Interviewer: The target is an ABM domain-containing protein: MVYTLTVHLYANEDPESIPRIKAKLIEASRVYKQDKETVDWIVMQDVHDPRAFTIVERFEQESSQKYHLENPYWKTFDPYVVPLLGKPMDLRRHEELDISKEVKVPA

The starting minibinder is: GTVEDYLDEEEQRIFEEIDREMKAKGRLDKFYRLFVASMLYQAYPNQEEVTEEVVEEVYERIRGKSMVEAFVIVMDFLKENGYEPRRR

Predicted structure:
């Protein structure tokens, strides 16, 4: 079952923070999406609030995260991004719902 | 643990550069609190366990330290409390 993280990041008021987060997220997506058993590593910026960013990290299964976690890139990614934030990240963990079969929606 | 248990020489240089930037901008303390919160959110299975009280407790251990020293202290704190760093 695909295991998915959502991470919401909010830039601080420093005008350099928005472009620095954006550039670093683009680099991180290119690096992390190549990790073994990683379905995708998607980076997004809110269309109305340029300070708001979202990462969607999709792994083939929960245990597939180990390949992402053993990539040493995080030791340069996390310390670069965290100083640019205005508040703590919001990290949520999900099992992607299986849509391969038709279901009845309860009344 | 020791610095070399967690960081190679290049990673240490990167941390030292960030430390210098945050000191120069007068943002080191705010950065350290965000860093602690980030590490806790990634290690704790339940986000509600990451309270302001826990963040401040860990921050007090790293206040006045270099970022390299702070990293080691946070990693050791997580292990002492039964958490896998970056468990996610």
């Amino acid at each position: 079952m695909v295991y998915t993280l959502t991470v919401h990041l909010y830039a601080n008021e420093d005008p350099e923070s928005i472009p620095r987060i954006k550039a670093k997220l683009i680099e991180a997506s290119r690096v992390y999406k190549q990790d073994k058993e990683t379905v995708d590593w998607i980076v997004m910026q809110d269309v109305h609030d340029p300070r708001a960013f979202t990462i969607v990290e999709r792994f083939e299964q929960e245990s597939s995260q180990k390949y992402h976690l053993e990539n040493p890139y995080w030791k340069t990614f996390d310390p670069y991004v965290v100083p640019l934030l205005g508040k703590p990240m919001d990290l949520r963990r999900h099992e992607e719902l299986d849509i391969s079969k038709e279901v009845k929606v309860p009344a | 643990g020791t610095v070399e248990d967690y960081l190679d020489e290049e990673e240490q240089r990167i941390f030292e550069e960030i430390d210098r930037e945050m000191k120069a901008k007068g943002r080191l303390d705010k950065f350290y609190r965000l860093f602690v919160a980030s590490m806790l959110y990634q290690a704790y299975p339940n986000q509600e366990e990451v309270t302001e009280e826990v963040v401040e407790e860990v921050y007090e251990r790293i206040r006045g330290k270099s970022m390299v020293e702070a990293f080691v202290i946070v990693m050791d704190f997580l292990k002492e409390n039964g958490y896998e760093p970056r468990r996610r």

Designer: All the structures and binding outcomes here are computed predictions, not measurements.

Interviewer: Binder E21, in helix 1, forms a salt bridge with target R20. Would E21N hurt the binder's grip?

Designer: Yes, it is predicted to weaken binding, so the parent, our best design so far, stays. The mutant cannot be placed reliably on the target, but losing the charge that pairs with R20 is a plausible cause.

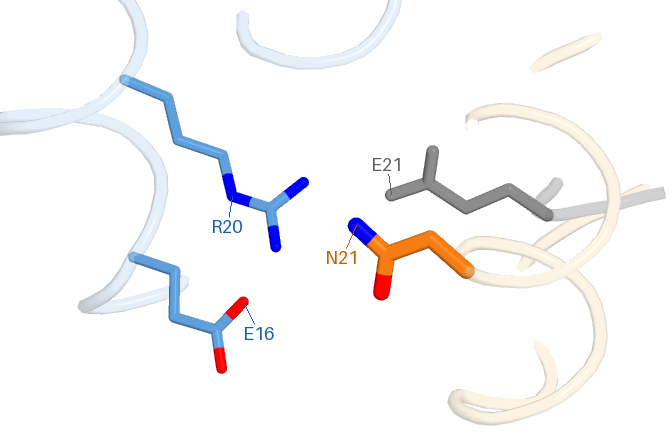
E21N beside target E16 and R20, with the old side chain gray, the new one orange and target residues blue. In every panel, a dashed line is a polar contact in that particular model; some don't hold up in repeat predictions, and the text doesn't count them.

Interviewer: Binder loop residue Q47 rests against target L91 and hydrogen-bonds to its backbone. Does Q47D make a stronger partner?

Designer: No, a weaker one in the prediction, with no dependable pose. Aspartate is shorter and lacks glutamine's amide donor, so it may be unable to keep that bond.

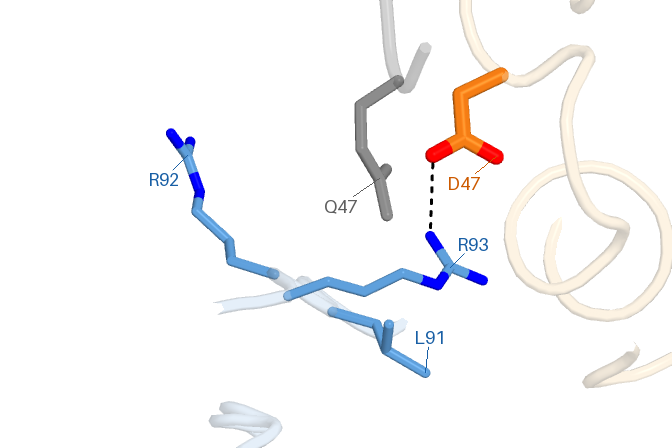
Q47D with target L91, R92 and R93.

Interviewer: Binder I14 touches target T76, I18 touches target P79, L34 meets target L85, K87 and P88, and R87 grazes target Q65 and L69. True or false: I14N/I18Y/L34E/R87M binds less tightly than the parent.

Designer: True, as modelled, and its placement is uncertain. Making hydrophobic contacts more polar could be costly, but no single substitution can be blamed.

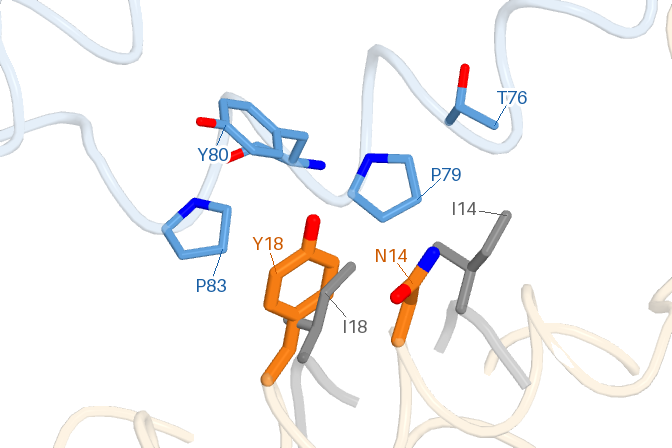
I18Y and I14N with target T76, P79, Y80 and P83.

Interviewer: Would you keep or drop I14K, which changes only that helix 1 contact with target T76?

Designer: Either way; predicted binding hardly shifts, and the parent stays. Lysine finds no lasting contact, suggesting the isoleucine's contribution is small.

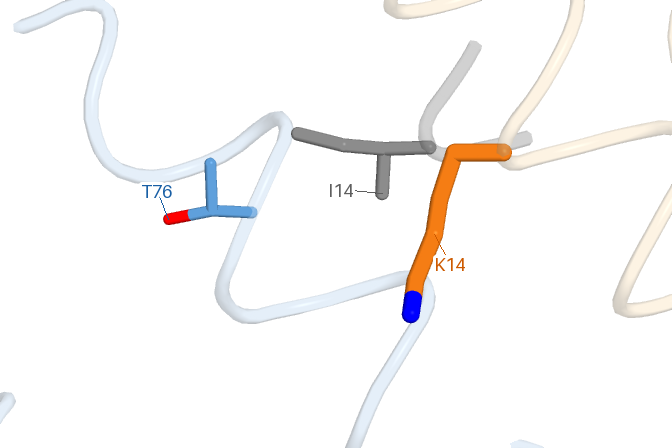
I14K with target T76.

Interviewer: Binder R27, in helix 2, pairs with target D14. Would R27Y loosen the grip?

Designer: No, binding is expected to hold steady. Tyrosine only brushes D14, so that salt bridge seems dispensable. The parent is unchanged.

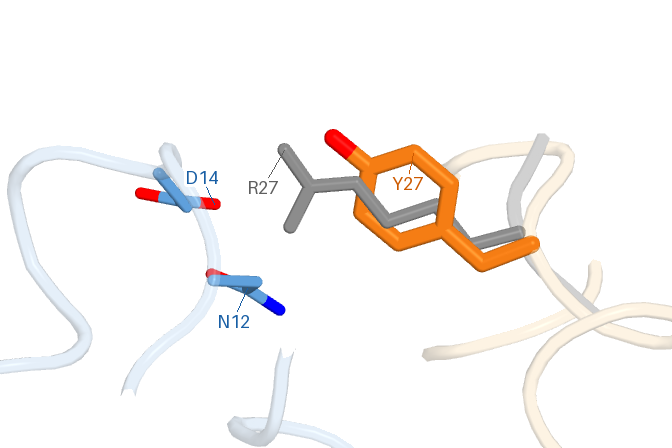
R27Y with target N12 and D14.

Interviewer: Binder Y41, also in helix 2, lies against target P88, and its backbone hydrogen-bonds to target R93. Does Y41S give the target a stronger partner?

Designer: Yes, a far stronger one by prediction, and it becomes the parent. Serine keeps the backbone bond and sits against target M89. Binder Q47 trades its packing on target L91 for D90 and R92, while binder E48 gains a salt bridge to R92. Removing the bulky ring probably lets the helix and following loop settle against this target strand.

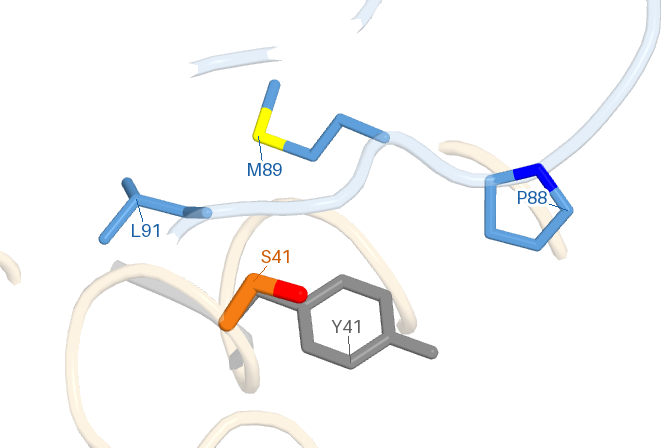
Y41S with target P88, M89 and L91.

Interviewer: Binder E11 pairs with target K75, K25 lies near the like-charged target R20, A37 touches target P88, and R86 touches target W74. True or false: E11R/K25E/A37Y/R86M binds less tightly.

Designer: True, far less tightly in the prediction, with no trustworthy pose. Arginine facing K75 could be repelled, and tyrosine could crowd P88, but their effects cannot be separated.

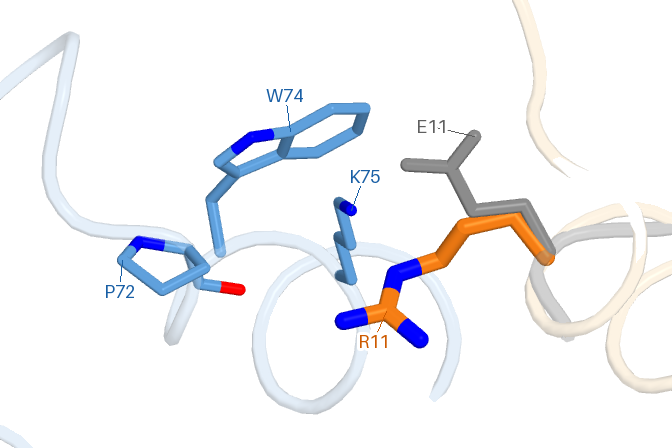
E11R with target P72, W74 and K75, the mutant overlaid on the parent's pose.

Interviewer: Binder S38, in helix 2, touches target M89. Keep S38R or drop it?

Designer: Drop it; predicted binding suffers badly. Arginine reaches target V82 and M89 and forms a salt bridge with D78. However, binder S41 loses M89, and binder Q47 loses target D90 and L91. The long side chain may wedge the binder away from the strand.

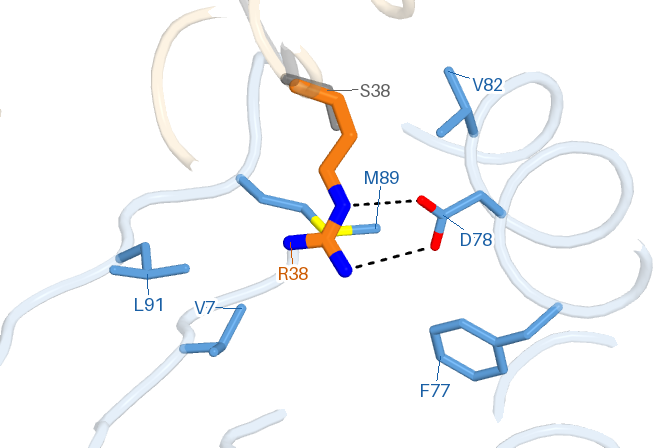
S38R with target D78, V82, M89 and L91.

Interviewer: Binder R87, in the C-terminal tail, forms a salt bridge with target E62. Would R87V hurt?

Designer: Yes, modelled binding falls sharply. Valine has no stable contact, binder R88 loses target L5, and binder Q47 again loses target D90 and L91. Arginine may help position the tail.

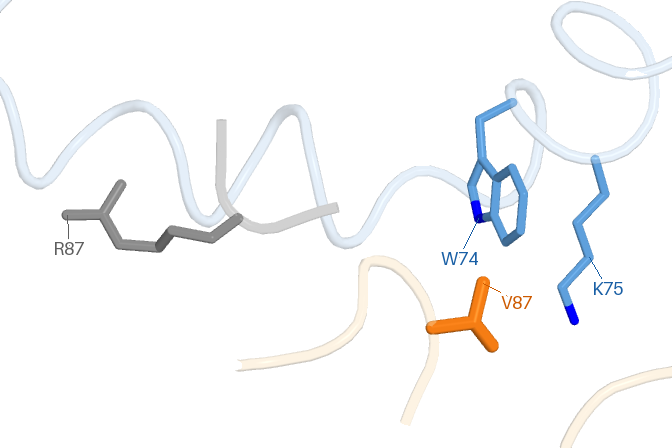
R87V with target W74 and K75, the parent overlaid on the mutant's pose.

Interviewer: Binder S38 and S41 touch target M89, E48 pairs with target R92, and R86 touches target W74. Is S38N/S41R/E48A/R86Y a stronger partner?

Designer: No, it is computed to be much weaker. Binder N38 and R41 both hydrogen-bond to the M89 backbone, but the R92 salt bridge disappears, Y86 merely skims target L69, and binder R88 loses target Y3 and L5. Renewed bulk at 41 and the missing charge at 48 are possible causes.

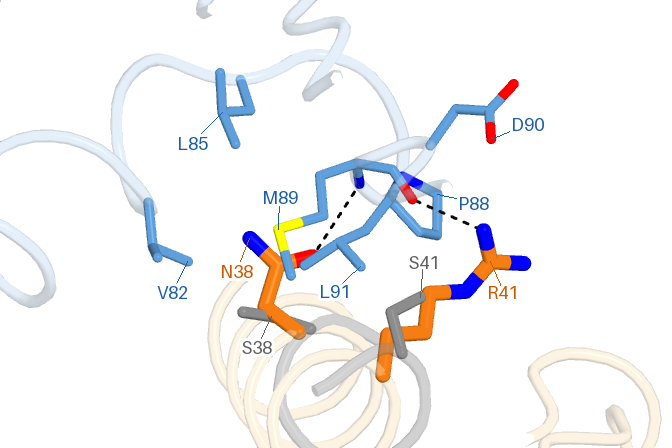
S41R and S38N with target V82, P88, M89 and L91.

Interviewer: Binder D8 pairs with target K75, the Y44 backbone bonds to target R93, and R86 touches target W74. Binder F77, in helix 4, has no regular contact. True or false: D8S/Y44L/F77W/R86Y binds less tightly.

Designer: False; it is predicted to bind more tightly and becomes the parent. Y86 lies against both target L69 and W74, and binder R88 adds a hydrogen bond to target Q65. L44 keeps the backbone bond, while S8 and W77 make no lasting contact. An aromatic ring plausibly suits that hydrophobic patch, though the gain belongs to all four substitutions together.

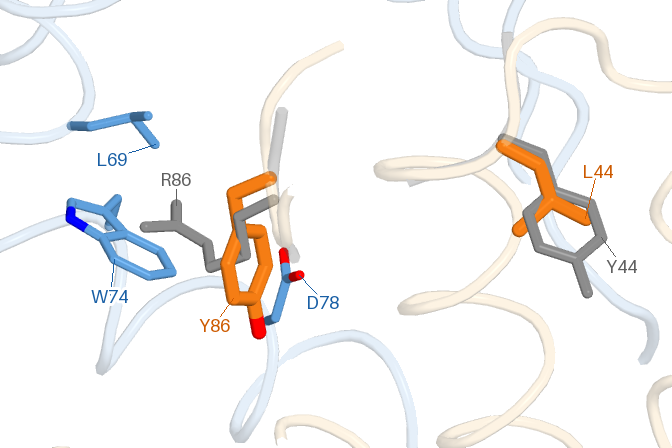
R86Y and Y44L with target L69, W74 and D78.

Interviewer: Y86V replaces that ring against target L69 and W74. Keep it or drop it?

Designer: Drop it; expected binding is far weaker. Valine still touches both, but binder R88 loses its hydrogen bonds to target Y3 and Q65. Being shorter than tyrosine or arginine, valine may pull the tail out of position to reach the patch.

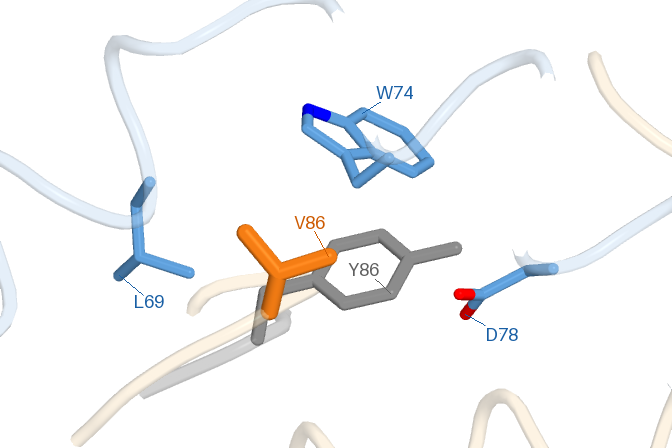
Y86V with target L69, W74 and D78.

Interviewer: In this parent, binder S38 only grazes target D78, V82 and M89. Would S38R hurt here?

Designer: Yes, the predicted loss is again large. Arginine pairs with D78 and presses on V82 and M89, while binder S41 once more loses M89. The bonds from binder E21 to target R20 and from the binder R88 side chain to target Q65 also go. There seems to be too little room for arginine.

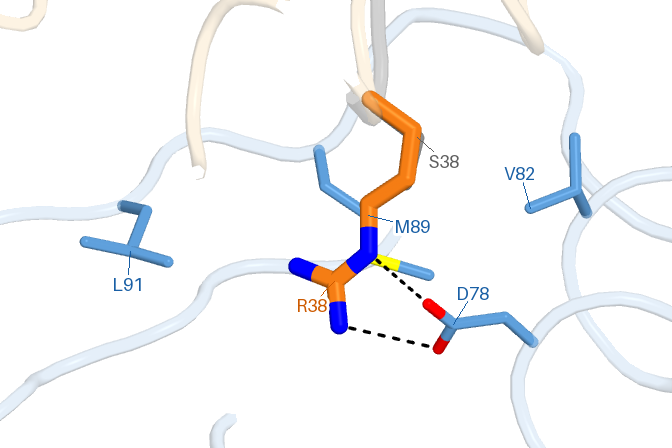
S38R with target D78, V82, M89 and L91.

Interviewer: Binder R87 now makes only glancing contact with target E62 and Q65. Does R87N make a stronger partner?

Designer: No, a far weaker one, as modelled. The asparagine's backbone bonds to target R93, and binder R88 loses a hydrogen bond to Q65. The tail may rearrange, but these contacts hardly explain so large a loss.

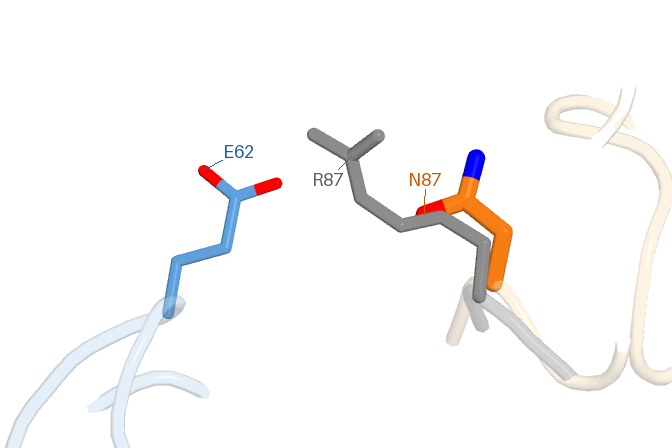
R87N with target E62.

Interviewer: Binder R88 forms a salt bridge with target E57, touches L5, and hydrogen-bonds to Q65 and H68, while its backbone bonds to target Y3 and Q65. True or false: R88L binds less tightly.

Designer: True, by a wide predicted margin. Leucine lies against target F77 and M89 instead, with a backbone bond to H68. Binder L34 loses target L85, and binder S41 loses its bond to target R93. A hydrocarbon side chain cannot supply that polar network, which probably anchors the tail.

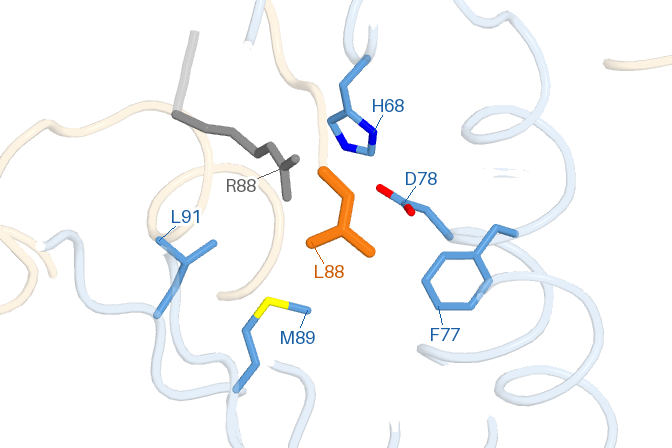
R88L with target H68, F77 and M89, the parent overlaid on the mutant's pose.

Interviewer: Binder F15 rests on target P79 and K30 brushes target G86, while binder Q12 and E52 have no consistent contacts. Would you keep Q12R/F15H/K30S/E52D?

Designer: Drop it; computed binding suffers greatly. Histidine keeps P79 and bonds to the target K75 backbone, while the other three find no steady partner. Binder E11 loses its salt bridge to K75, and binder Q47 and R88 each lose a contact. A more polar ring may shift helix 1, but F15H is not isolated here.

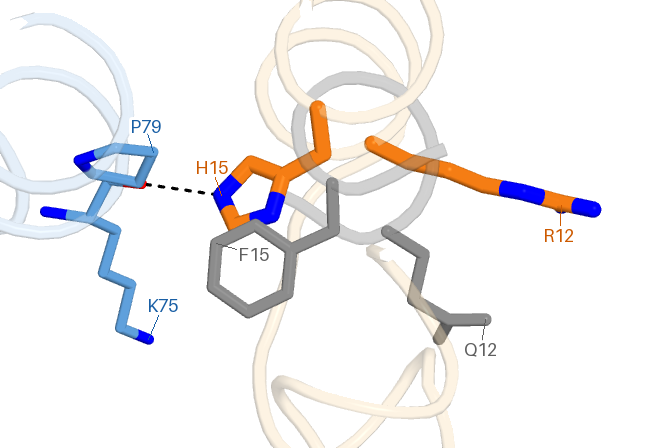
F15H and Q12R with target K75 and P79.

Interviewer: Binder M39, in helix 2, has no stable contact with the target. Would M39Q weaken the grip?

Designer: No, predicted binding is about equal, and the parent stays. Glutamine just reaches target D78, probably too lightly to matter. Binder E21 loses its salt bridge to target R20, so that pair may not always be essential.

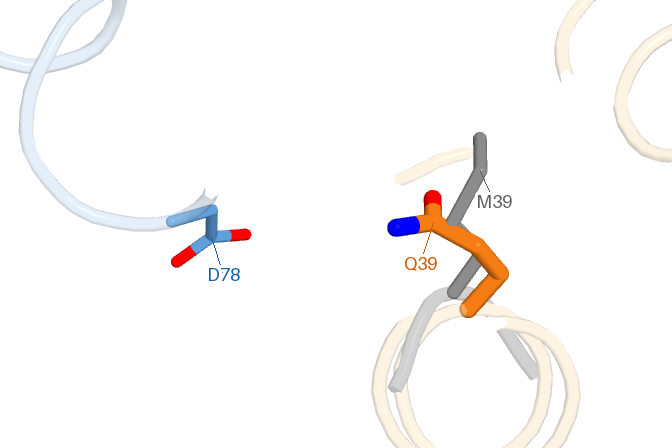
M39Q with target D78.

Interviewer: Binder F15 and I18 both touch target P79, while binder A43 and P45 skim target R93. Is F15H/I18L/A43V/P45E a stronger partner?

Designer: No, a much weaker one by prediction. Those contacts persist, and L18 adds target P83, but binder E11 loses its salt bridge to target K75, and binder R88 its backbone bonds to target Y3 and Q65. Both mutants containing F15H lose that bridge, which casts suspicion on histidine without proving it responsible.

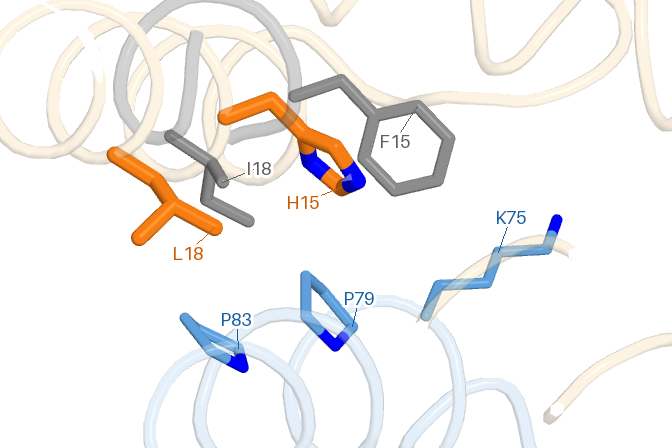
I18L and F15H with target K75, P79 and P83.

Interviewer: Take binder R87 again, lightly touching target E62 and Q65. True or false: R87L binds less tightly.

Designer: True; modelled binding is far weaker. Leucine finds no lasting partner, and binder L44, Y86 and R88 lose target R93, W74 and Y3, respectively. Valine, asparagine and leucine all disturb R88, so arginine's charge or length may steady the tail in a way its own contacts don't reveal.

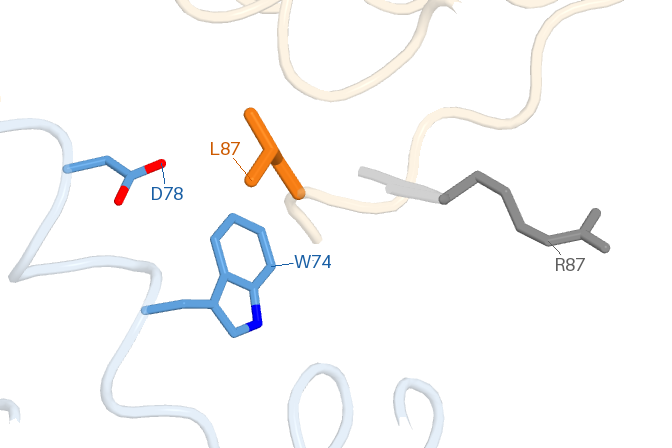
R87L with target W74 and D78, the parent overlaid on the mutant's pose.

Interviewer: Which design comes out best?

Designer: The one carrying Y41S and D8S/Y44L/F77W/R86Y. It has a confidently modelled interface and is predicted to bind far better than the start: GTVEDYLSEEEQRIFEEIDREMKAKGRLDKFYRLFVASMLSQALPNQEEVTEEVVEEVYERIRGKSMVEAFVIVMDWLKENGYEPYRR

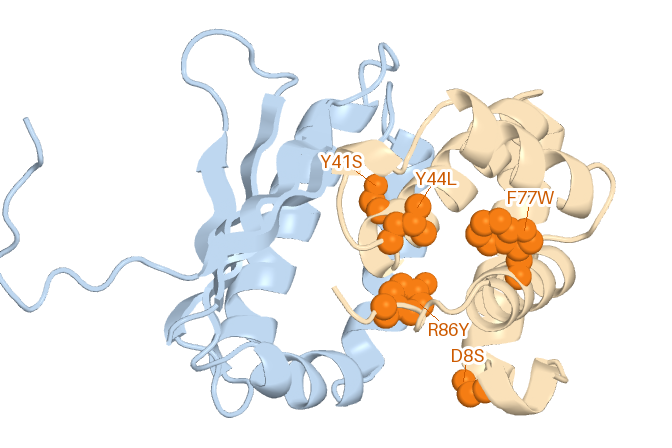
The final complex, with the target pale blue, the binder pale orange and side chains that differ from the start as orange spheres.

Interviewer: What does this target want from a binder?

Designer: The predictions favor a close fit along the target strand from M89 to R93. That means small side chains at binder positions 38 and 41, with serine at 41 the clearest gain, glutamine at 47, and probably glutamate at 48 facing target R92. In the binder's tail, they favor tyrosine at 86 against target L69 and W74, arginine at 87, and arginine at 88 for the polar site around target E57, Q65 and H68.

With less certainty, they favor keeping binder F15, I18 and L34 hydrophobic against the target surface from P79 to P88, and binder E11 and E21 acidic opposite target K75 and R20. Binder positions 14, 27 and 39 each tolerate the single substitution tried. The predictions argue against bulk beside the strand, valine at 86, and replacing the arginines at 87 or 88. Even a new salt bridge can be a poor trade when neighboring contacts are lost to make room for it.